# Mutating a nanobody against a Veillonella replication initiator protein

The target was the replication initiator A N-terminal domain-containing protein from Veillonella montpellierensis.

Target sequence: MKNSFIQVNKKLIMKLGVDVAVLYSVLLDNKSFASSRNRLYDDGYFHVSVDRLKSFTGYCKKTQNKLLLVLEKNKLIKIAYFGMPKRRFIKVL

Starting nanobody, numbered sequentially along the chain: QVQLVETGGGLVQPGGSLRLSCTASGFTVSRRLMTWYRQAPGKQRELVAVIYRPPSDTNYTDSVRGRFTISRDNTKNMVYLQMNSLKPEDTAVYYCNVFFRTSWGQGTQVTVSS

Modelled complex:
Amino acid sequence: MKNSFIQVNKKLIMKLGVDVAVLYSVLLDNKSFASSRNRLYDDGYFHVSVDRLKSFTGYCKKTQNKLLLVLEKNKLIKIAYFGMPKRRFIKVL
Amino acid sequence: QVQLVETGGGLVQPGGSLRLSCTASGFTVSRRLMTWYRQAPGKQRELVAVIYRPPSDTNYTDSVRGRFTISRDNTKNMVYLQMNSLKPEDTAVYYCNVFFRTSWGQGTQVTVSS
């Protein structure tokens, strides 16, 4: 088994719940990965597909959408869909 | 402030060609998602072409695929739309934009008429 970890903010768990806090940490991890691979846009957005987040979290599309909206409502991220075909872009605030 | 100015439109016969230019100021086009849209009279504005950050993948709406080419010149901070084999259906005001901008410039009129 691969030995790998993510750090999750305890205050965020208490404020927004464990699922939201874990997803936020996974997004921070994905932002760092996108940056290291020159996939981060200059405005701070990166592409993160449903399948990519599912591979890290096990969350289905409906659960991802629910948790992402909580993060956006709390001004921790911005979410946008754009392109041909449409892709999901996230910016961490 | 962010500004995008479209130029290069005009009147052309069917089968002709035009190259539209988009001059950007207030940001750099090099690592931004850049787009061309068009709006024909009485119709909604439609996405025509997109160019992604390097390696600069591109895509097009089906009606223009193979005829139009989006590109950018990072040294001039410009985006282009090369339009070949123009048809009367391509008649529209053409706009360039950058991902997330919700305002529009004046656009440039392209008229394809015999």
């Amino acid at each position: 088994m691969k030995n790998s970890f993510i750090q999750v903010n305890k205050k965020l768990i208490m404020k927004l719940g464990v699922d939201v806090a874990v997803l936020y940490s996974v997004l921070l991890d994905n932002k760092s990965f996108a940056s290291s691979r020159n996939r981060l846009y200059d405005d701070g957005y990166f592409h993160v597909s449903v399948d990519r987040l599912k591979s890290f979290t096990g969350y289905c599309k409906k659960t991802q959408n629910k948790l992402l909206l909580v993060l956006e409502k709390n001004k921790l991220i911005k979410i946008a869909y754009f392109g041909m075909p449409k892709r999901r872009f996230i910016k961490v605030l | 402030q962010v500004q995008l100015v479209e130029t290069g439109g005009g009147l052309v016969q069917p089968g002709g060609s035009l190259r539209l230019s988009c001059t950007a100021s207030g940001f750099t086009v090099s690592r931004r998602l850049m787009t061309w849209y068009r709006q024909a009279p009485g119709k909604q504005r439609e996405l025509v072409a997109v160019i992604y950050r390097p390696p600069s993948d591109t895509n097009y709406t089906d009606s223009v695929r193979g005829r139009f080419t989006i590109s950018r010149d990072n040294t001039k901070n410009m985006v282009y739309l090369q339009m070949n084999s123009l048809k009367p259906e391509d008649t529209a005001v053409y706009y360039c934009n950058v991902f997330f901008r919700t305002s529009w410039g004046q656009g440039t009129q392209v008229t394809v008429s015999s």

All structures and binding effects here were computed, and experiments would be needed to confirm them.

## The loops around the target's Tyr41

Relative to the starting parent, the first trial, Arg53 to Thr with Phe99 to Ile, was predicted to bind worse. In CDR2, Arg53 had hydrogen-bonded to the target's Asn38 backbone and rested against Arg39 and Tyr41. The shorter threonine reached only Tyr41. In CDR3, Ile99 kept the phenylalanine's contacts with the target's Phe82 and Phe89 and added Tyr41. The shortened reach at 53 may have been the cost, but neither mutation was tested alone.

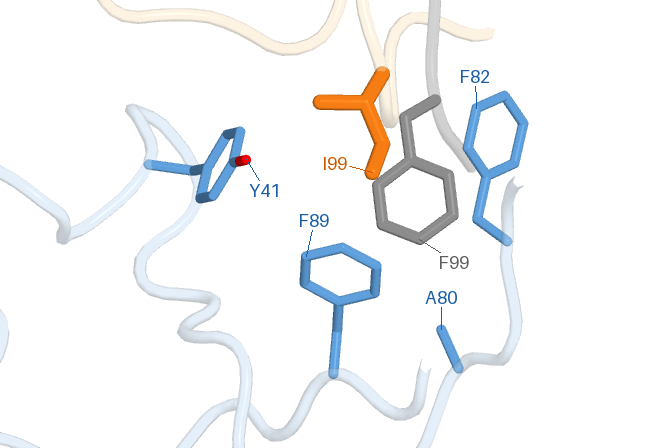
Phe99 to Ile beside the target's Tyr41, Ala80, Phe82 and Phe89, with the old side chain gray, the new one orange and target residues blue. The close-ups each come from a single predicted structure, whose polar contacts are dashed; the text counts only contacts that most of the models share.

Pairing Arg31 to Ala with Tyr52 to Phe made predicted binding far looser. Arg31, in CDR1, had formed a salt bridge with the target's Asp42 and hydrogen bonds to the backbones of Leu40 and Asp42. Tyr52, in CDR2, had bonded to the target's Met84 backbone and leaned on Arg87. The mutations removed a charge and a hydroxyl, but the variant could not be placed reliably on the target, so its contacts were unknown.

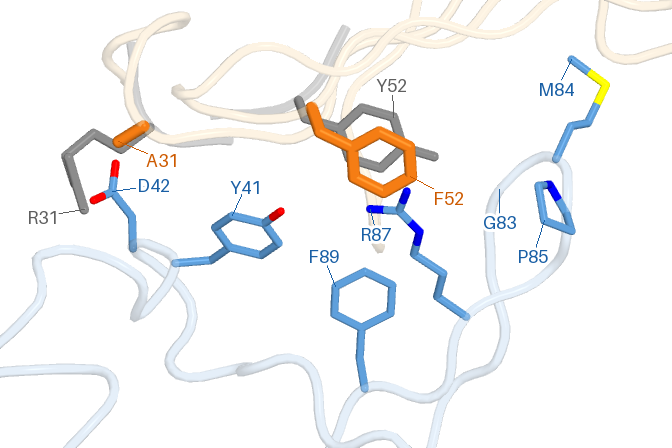
Arg31 to Ala and Tyr52 to Phe, with target residues including Asp42, Met84 and Arg87.

The Arg31 to Asn form gripped the target less tightly in the prediction. Asparagine only grazed the target's Asn38 and Tyr41, and the links to Leu40 and Asp42 were gone. New bonds from the binder's Tyr52 and Asp57 to the target's Pro85 backbone and Arg87 did not make up the loss. Position 31 apparently needed arginine's length and charge.

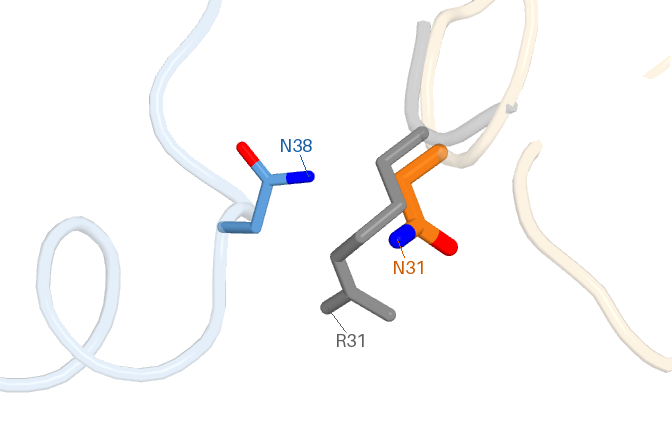
Arg31 to Asn near the target's Asn38, with the old binder laid onto the new pose.

The variant combining Arg53 to Leu and Ser56 to Thr was judged a better binder by the calculation, and became the parent. Arg53 had held a positive charge close to the target's Arg39. Leucine removed that likely repulsion, nestled against Arg39, Leu40 and Tyr41, and bonded to Tyr41 through its backbone. Position 56 had no lasting target contact before or after. Leucine was therefore the likelier contributor, although the trial did not separate the two.

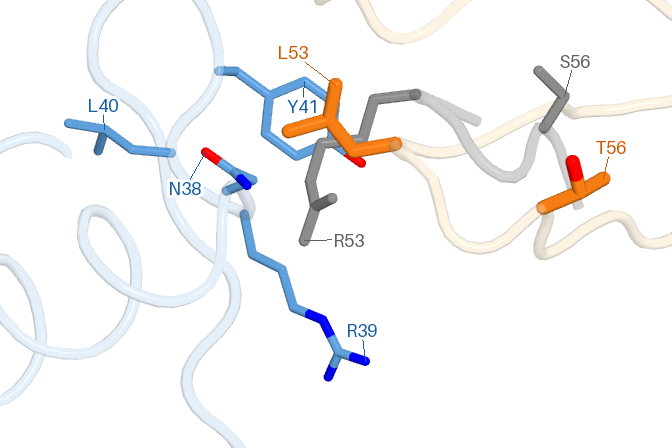
Arg53 to Leu and Ser56 to Thr, with the target's Asn38, Arg39, Leu40 and Tyr41.

## The aromatic patch and the charges beside it

With Leu33 to Pro and Asp57 to Ala, the modelled interaction was weakened. Leu33, in CDR1, had touched three target rings, Tyr41, Phe82 and Phe89, and proline no longer reached Phe89. In CDR2, alanine gave up the salt bridge that the parent's Asp57 made with the target's Arg87. Either loss could have mattered.

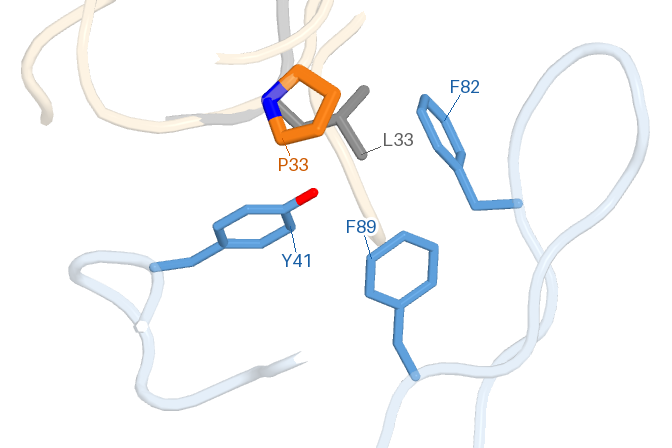
Leu33 to Pro against the target's Tyr41, Phe82 and Phe89.

Compared with the parent, Leu53 to Tyr with Asp57 to Gln was expected to bind far worse. Tyr53 kept the backbone bond to the target's Tyr41 but lost leucine's close packing, suggesting that the ring fitted poorly. Neutral Gln57 merely brushed the target's Arg87. The binder's Arg32 also lost its salt bridge to the target's Asp43, so the disturbance extended into CDR1.

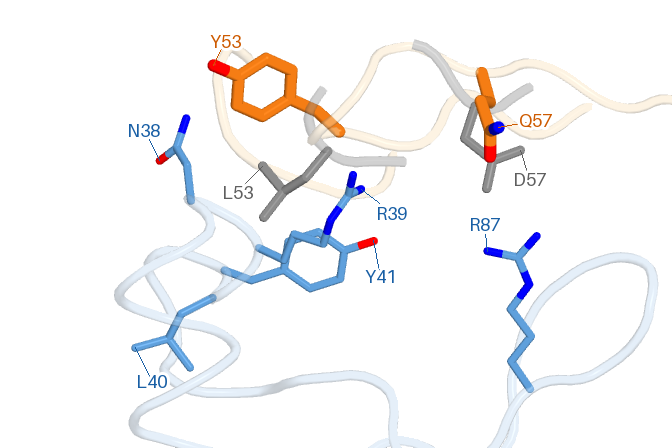
Leu53 to Tyr and Asp57 to Gln, with the target's Asn38 to Tyr41 stretch and Arg87.

On its own, Leu33 to Pro loosened predicted binding. Contact with the target's Phe89 again disappeared, as did the binder's framework contact between Leu47 and the target's Phe82, and Leu53's backbone bond to Tyr41. Proline was thus costly even with Asp57 in place, perhaps because its compact ring covered less of the aromatic patch and constrained the loop.

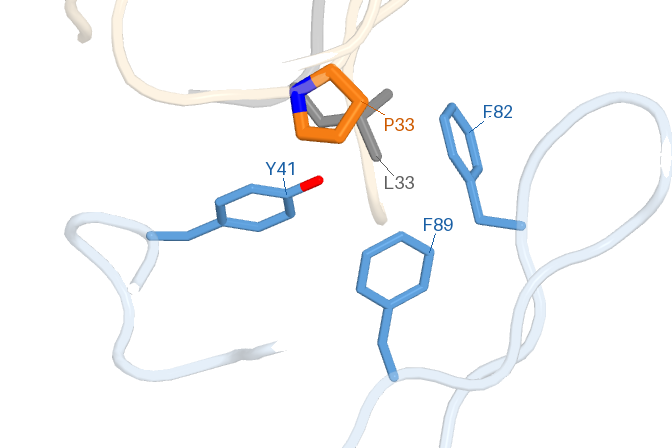
Leu33 to Pro, with the target's Tyr41, Phe82 and Phe89 drawn alongside.

The Arg32 to Ile form was computed to hold the target less tightly. Isoleucine still lay against the target's Asp42 and Asp43 but could not form arginine's salt bridge to Asp43. The binder's Phe100 also came away from the target's Tyr45 and Ala80. A hydrocarbon side chain was probably a poor partner for two carboxylates.

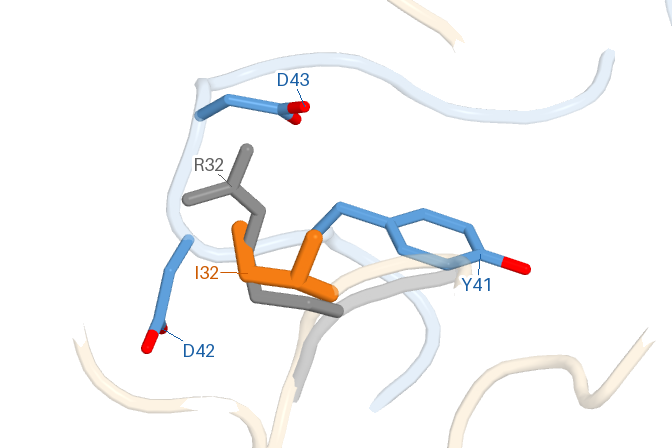
Arg32 to Ile beside the target's Tyr41, Asp42 and Asp43.

## CDR2 and the target's Met84 loop

Tyr52 to Leu with Leu53 to Phe was rated far below the parent for predicted binding. Leu52 lost the hydrogen bond to the target's Met84 backbone and only skimmed Tyr41, Arg87 and Phe89. Phe53 kept its hold on the target's Tyr41 but not on Arg39 or Leu40. Moving the aromatic ring one position along seemed to suit neither site, though their shares of the loss were unclear.

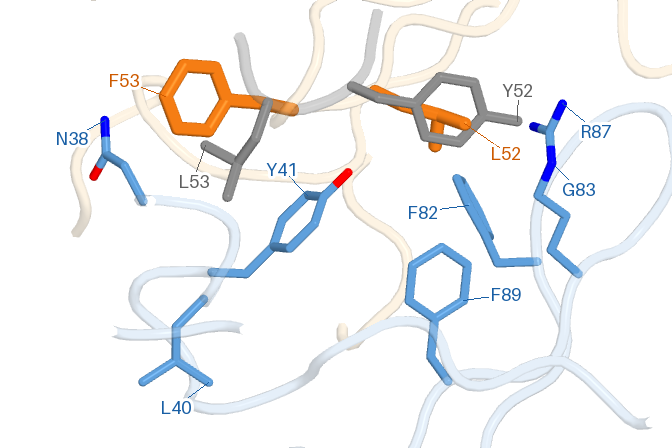
Tyr52 to Leu and Leu53 to Phe, with target residues including Leu40, Tyr41, Arg87 and Phe89.

In the variant carrying Tyr52 to Gln and Asn59 to Phe, the computed interaction was greatly weakened. Both original residues had hydrogen-bonded to the target's Met84 backbone, and both bonds vanished. Gln52 made only glancing contact with the target's Tyr41 and Arg87, while Phe59 still rested on Met84. Nonpolar contact apparently could not replace these polar anchors.

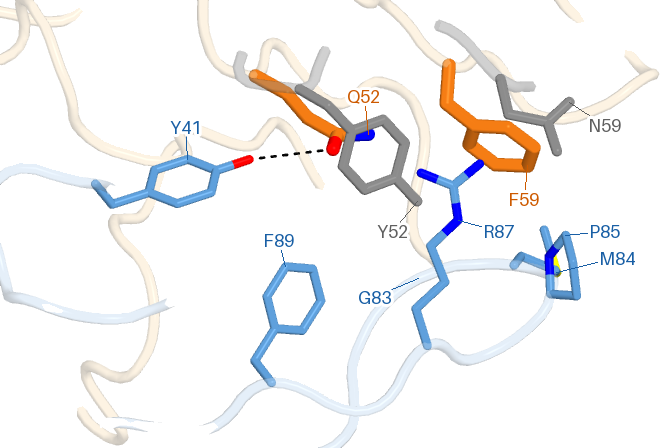
Tyr52 to Gln and Asn59 to Phe, with target residues including Gly83, Met84, Pro85 and Arg87.

## The edges of the interface

Relative to the parent, Phe100 to Ile was predicted to bind better, and it was carried forward. This CDR3 phenylalanine had sat against the target's Tyr45 and Ala80, whereas isoleucine made only faint contact with them and with Asp43. The binder's Phe99 gained contact with Tyr45. The smaller neighbor may have given it room, but the contacts did not clearly explain the gain.

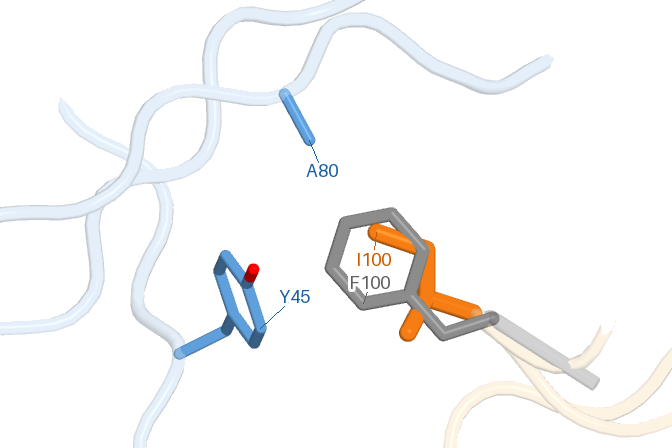
Phe100 to Ile near the target's Tyr45 and Ala80.

Pro55 to Asp, in CDR2, tightened predicted binding and gave the next parent. Pro55 had touched the target's Arg39. Aspartate made no persistent target contact, and the binder's Pro54 took up contact with Arg39 instead. A more flexible loop or a longer-range attraction to the target's arginines might have helped, but no direct bond from Asp55 accounted for the result.

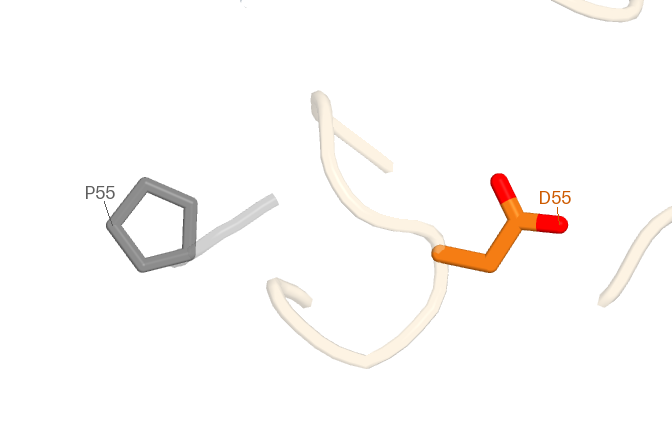
Pro55 to Asp, with the old binder laid onto the new pose and no target residue close enough to draw.

The form with Leu33 to Val and Asp57 to Arg had a far weaker predicted grip. Valine, like proline, fell short of the target's Phe89. Arg57 exchanged the salt bridge to the target's Arg87 for a like charge near Arg39, and the binder's Tyr52 and Leu53 lost contact with Arg87 and Arg39, respectively. Reduced packing and repulsion were both plausible causes.

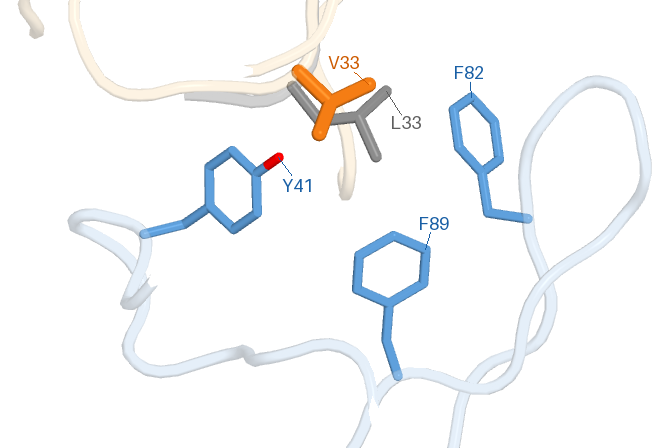
Leu33 to Val against the target's Tyr41, Phe82 and Phe89.

The Arg101 to Asn variant was judged about equal to the parent in computed binding and was not kept. Neither side chain at this CDR3 position made steady contact with the target, which probably explained why losing the charge mattered so little.

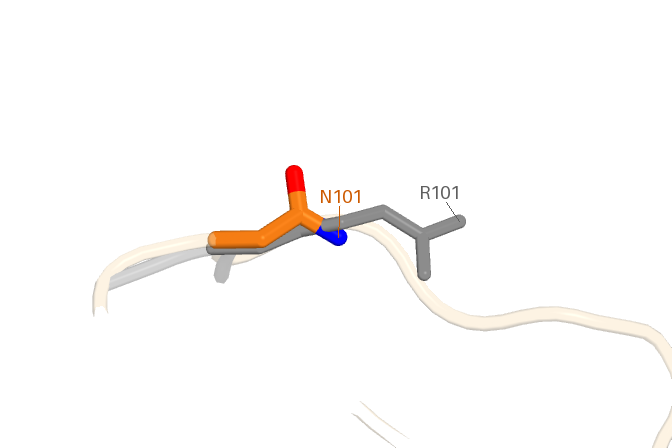
Arg101 to Asn, with no target residue close enough to draw.

## The target's stretch from Arg39 to Asp43

In the Leu53 to Glu variant, the predicted interaction was sharply weakened. A negative charge near the target's Arg39 might have seemed a natural match, yet glutamate formed no stable contact. Leucine's packing against Arg39 and Tyr41 disappeared, along with its backbone bond to Tyr41 and the neighboring Pro54's contact with Arg39. This single mutation suggested that nonpolar fit mattered more here than an opposite charge.

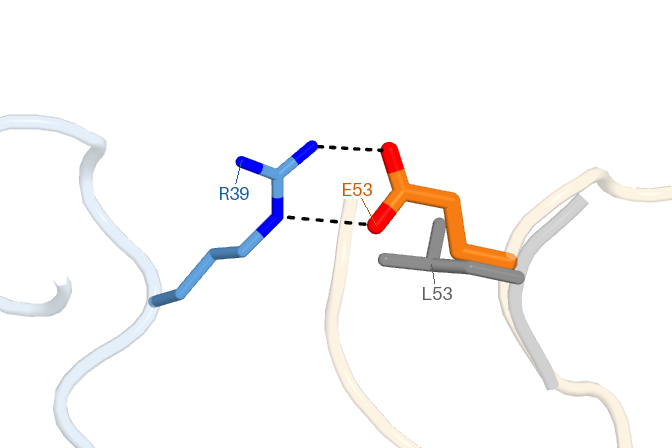
Leu53 to Glu near the target's Arg39, with the old binder laid onto the new pose.

Against the same parent, Arg32 to Tyr with Leu53 to Glu was expected to bind far worse. Tyr32 stayed beside the target's Asp42 and Asp43 but lost the salt bridge, as isoleucine had. Glu53 only brushed the target's Asn38, Arg39 and Tyr41. Since glutamate alone had already caused a large drop, tyrosine's own effect could not be read.

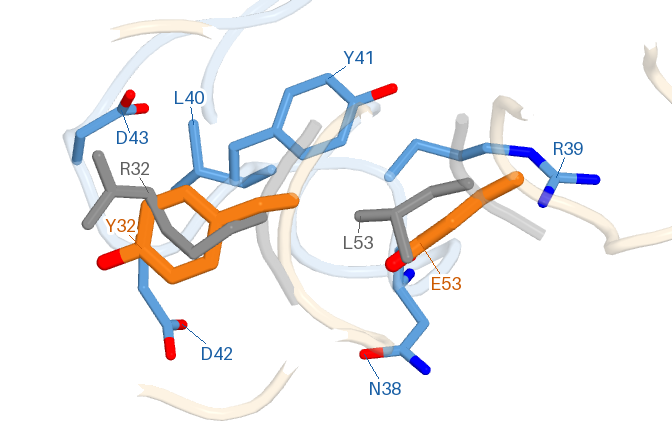
Arg32 to Tyr and Leu53 to Glu, with the target's Asn38 to Asp43 stretch.

## What this target wants from a binder

The best design carried Arg53 to Leu, Pro55 to Asp, Ser56 to Thr and Phe100 to Ile. It was predicted to bind far better than the starting nanobody, with a confidently modelled interface.

Final sequence: QVQLVETGGGLVQPGGSLRLSCTASGFTVSRRLMTWYRQAPGKQRELVAVIYLPDTDTNYTDSVRGRFTISRDNTKNMVYLQMNSLKPEDTAVYYCNVFIRTSWGQGTQVTVSS

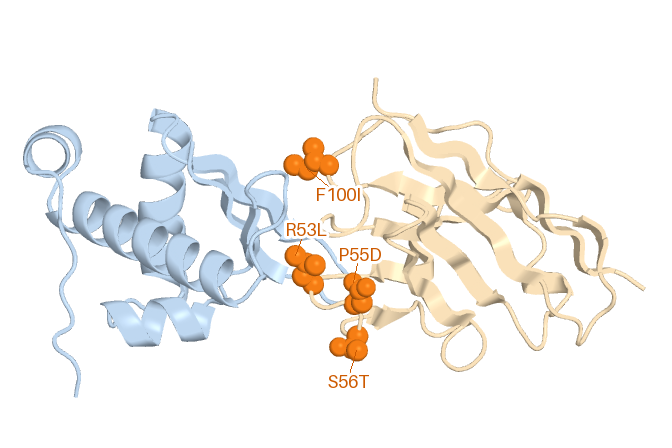
The final complex, with the target pale blue, the binder pale orange and side chains that differ from the start as orange spheres.

The predictions favored arginines at binder positions 31 and 32, facing the target's Asp42 and Asp43. They favored a nonpolar center, with the binder's Leu33 spanning the target's Tyr41, Phe82 and Phe89, and Thr35, Leu47 and Phe99 also meeting Phe82. At position 53, leucine was the preferred partner for the target's Arg39 and Tyr41.

Elsewhere in CDR2, the best design kept Tyr52 and Asn59 bonded to the target's Met84 backbone and Asp57 paired with Arg87, although these three were only ever changed alongside other residues. Aspartate at 55 and isoleucine at 100 were favored despite little direct contact.

The predictions argued against neutral replacements for the two CDR1 arginines, proline at 33 and glutamate at 53. On the weaker evidence of paired mutations, they also discouraged valine at 33, aromatic rings at 53, replacing Tyr52, and a positive charge at 57.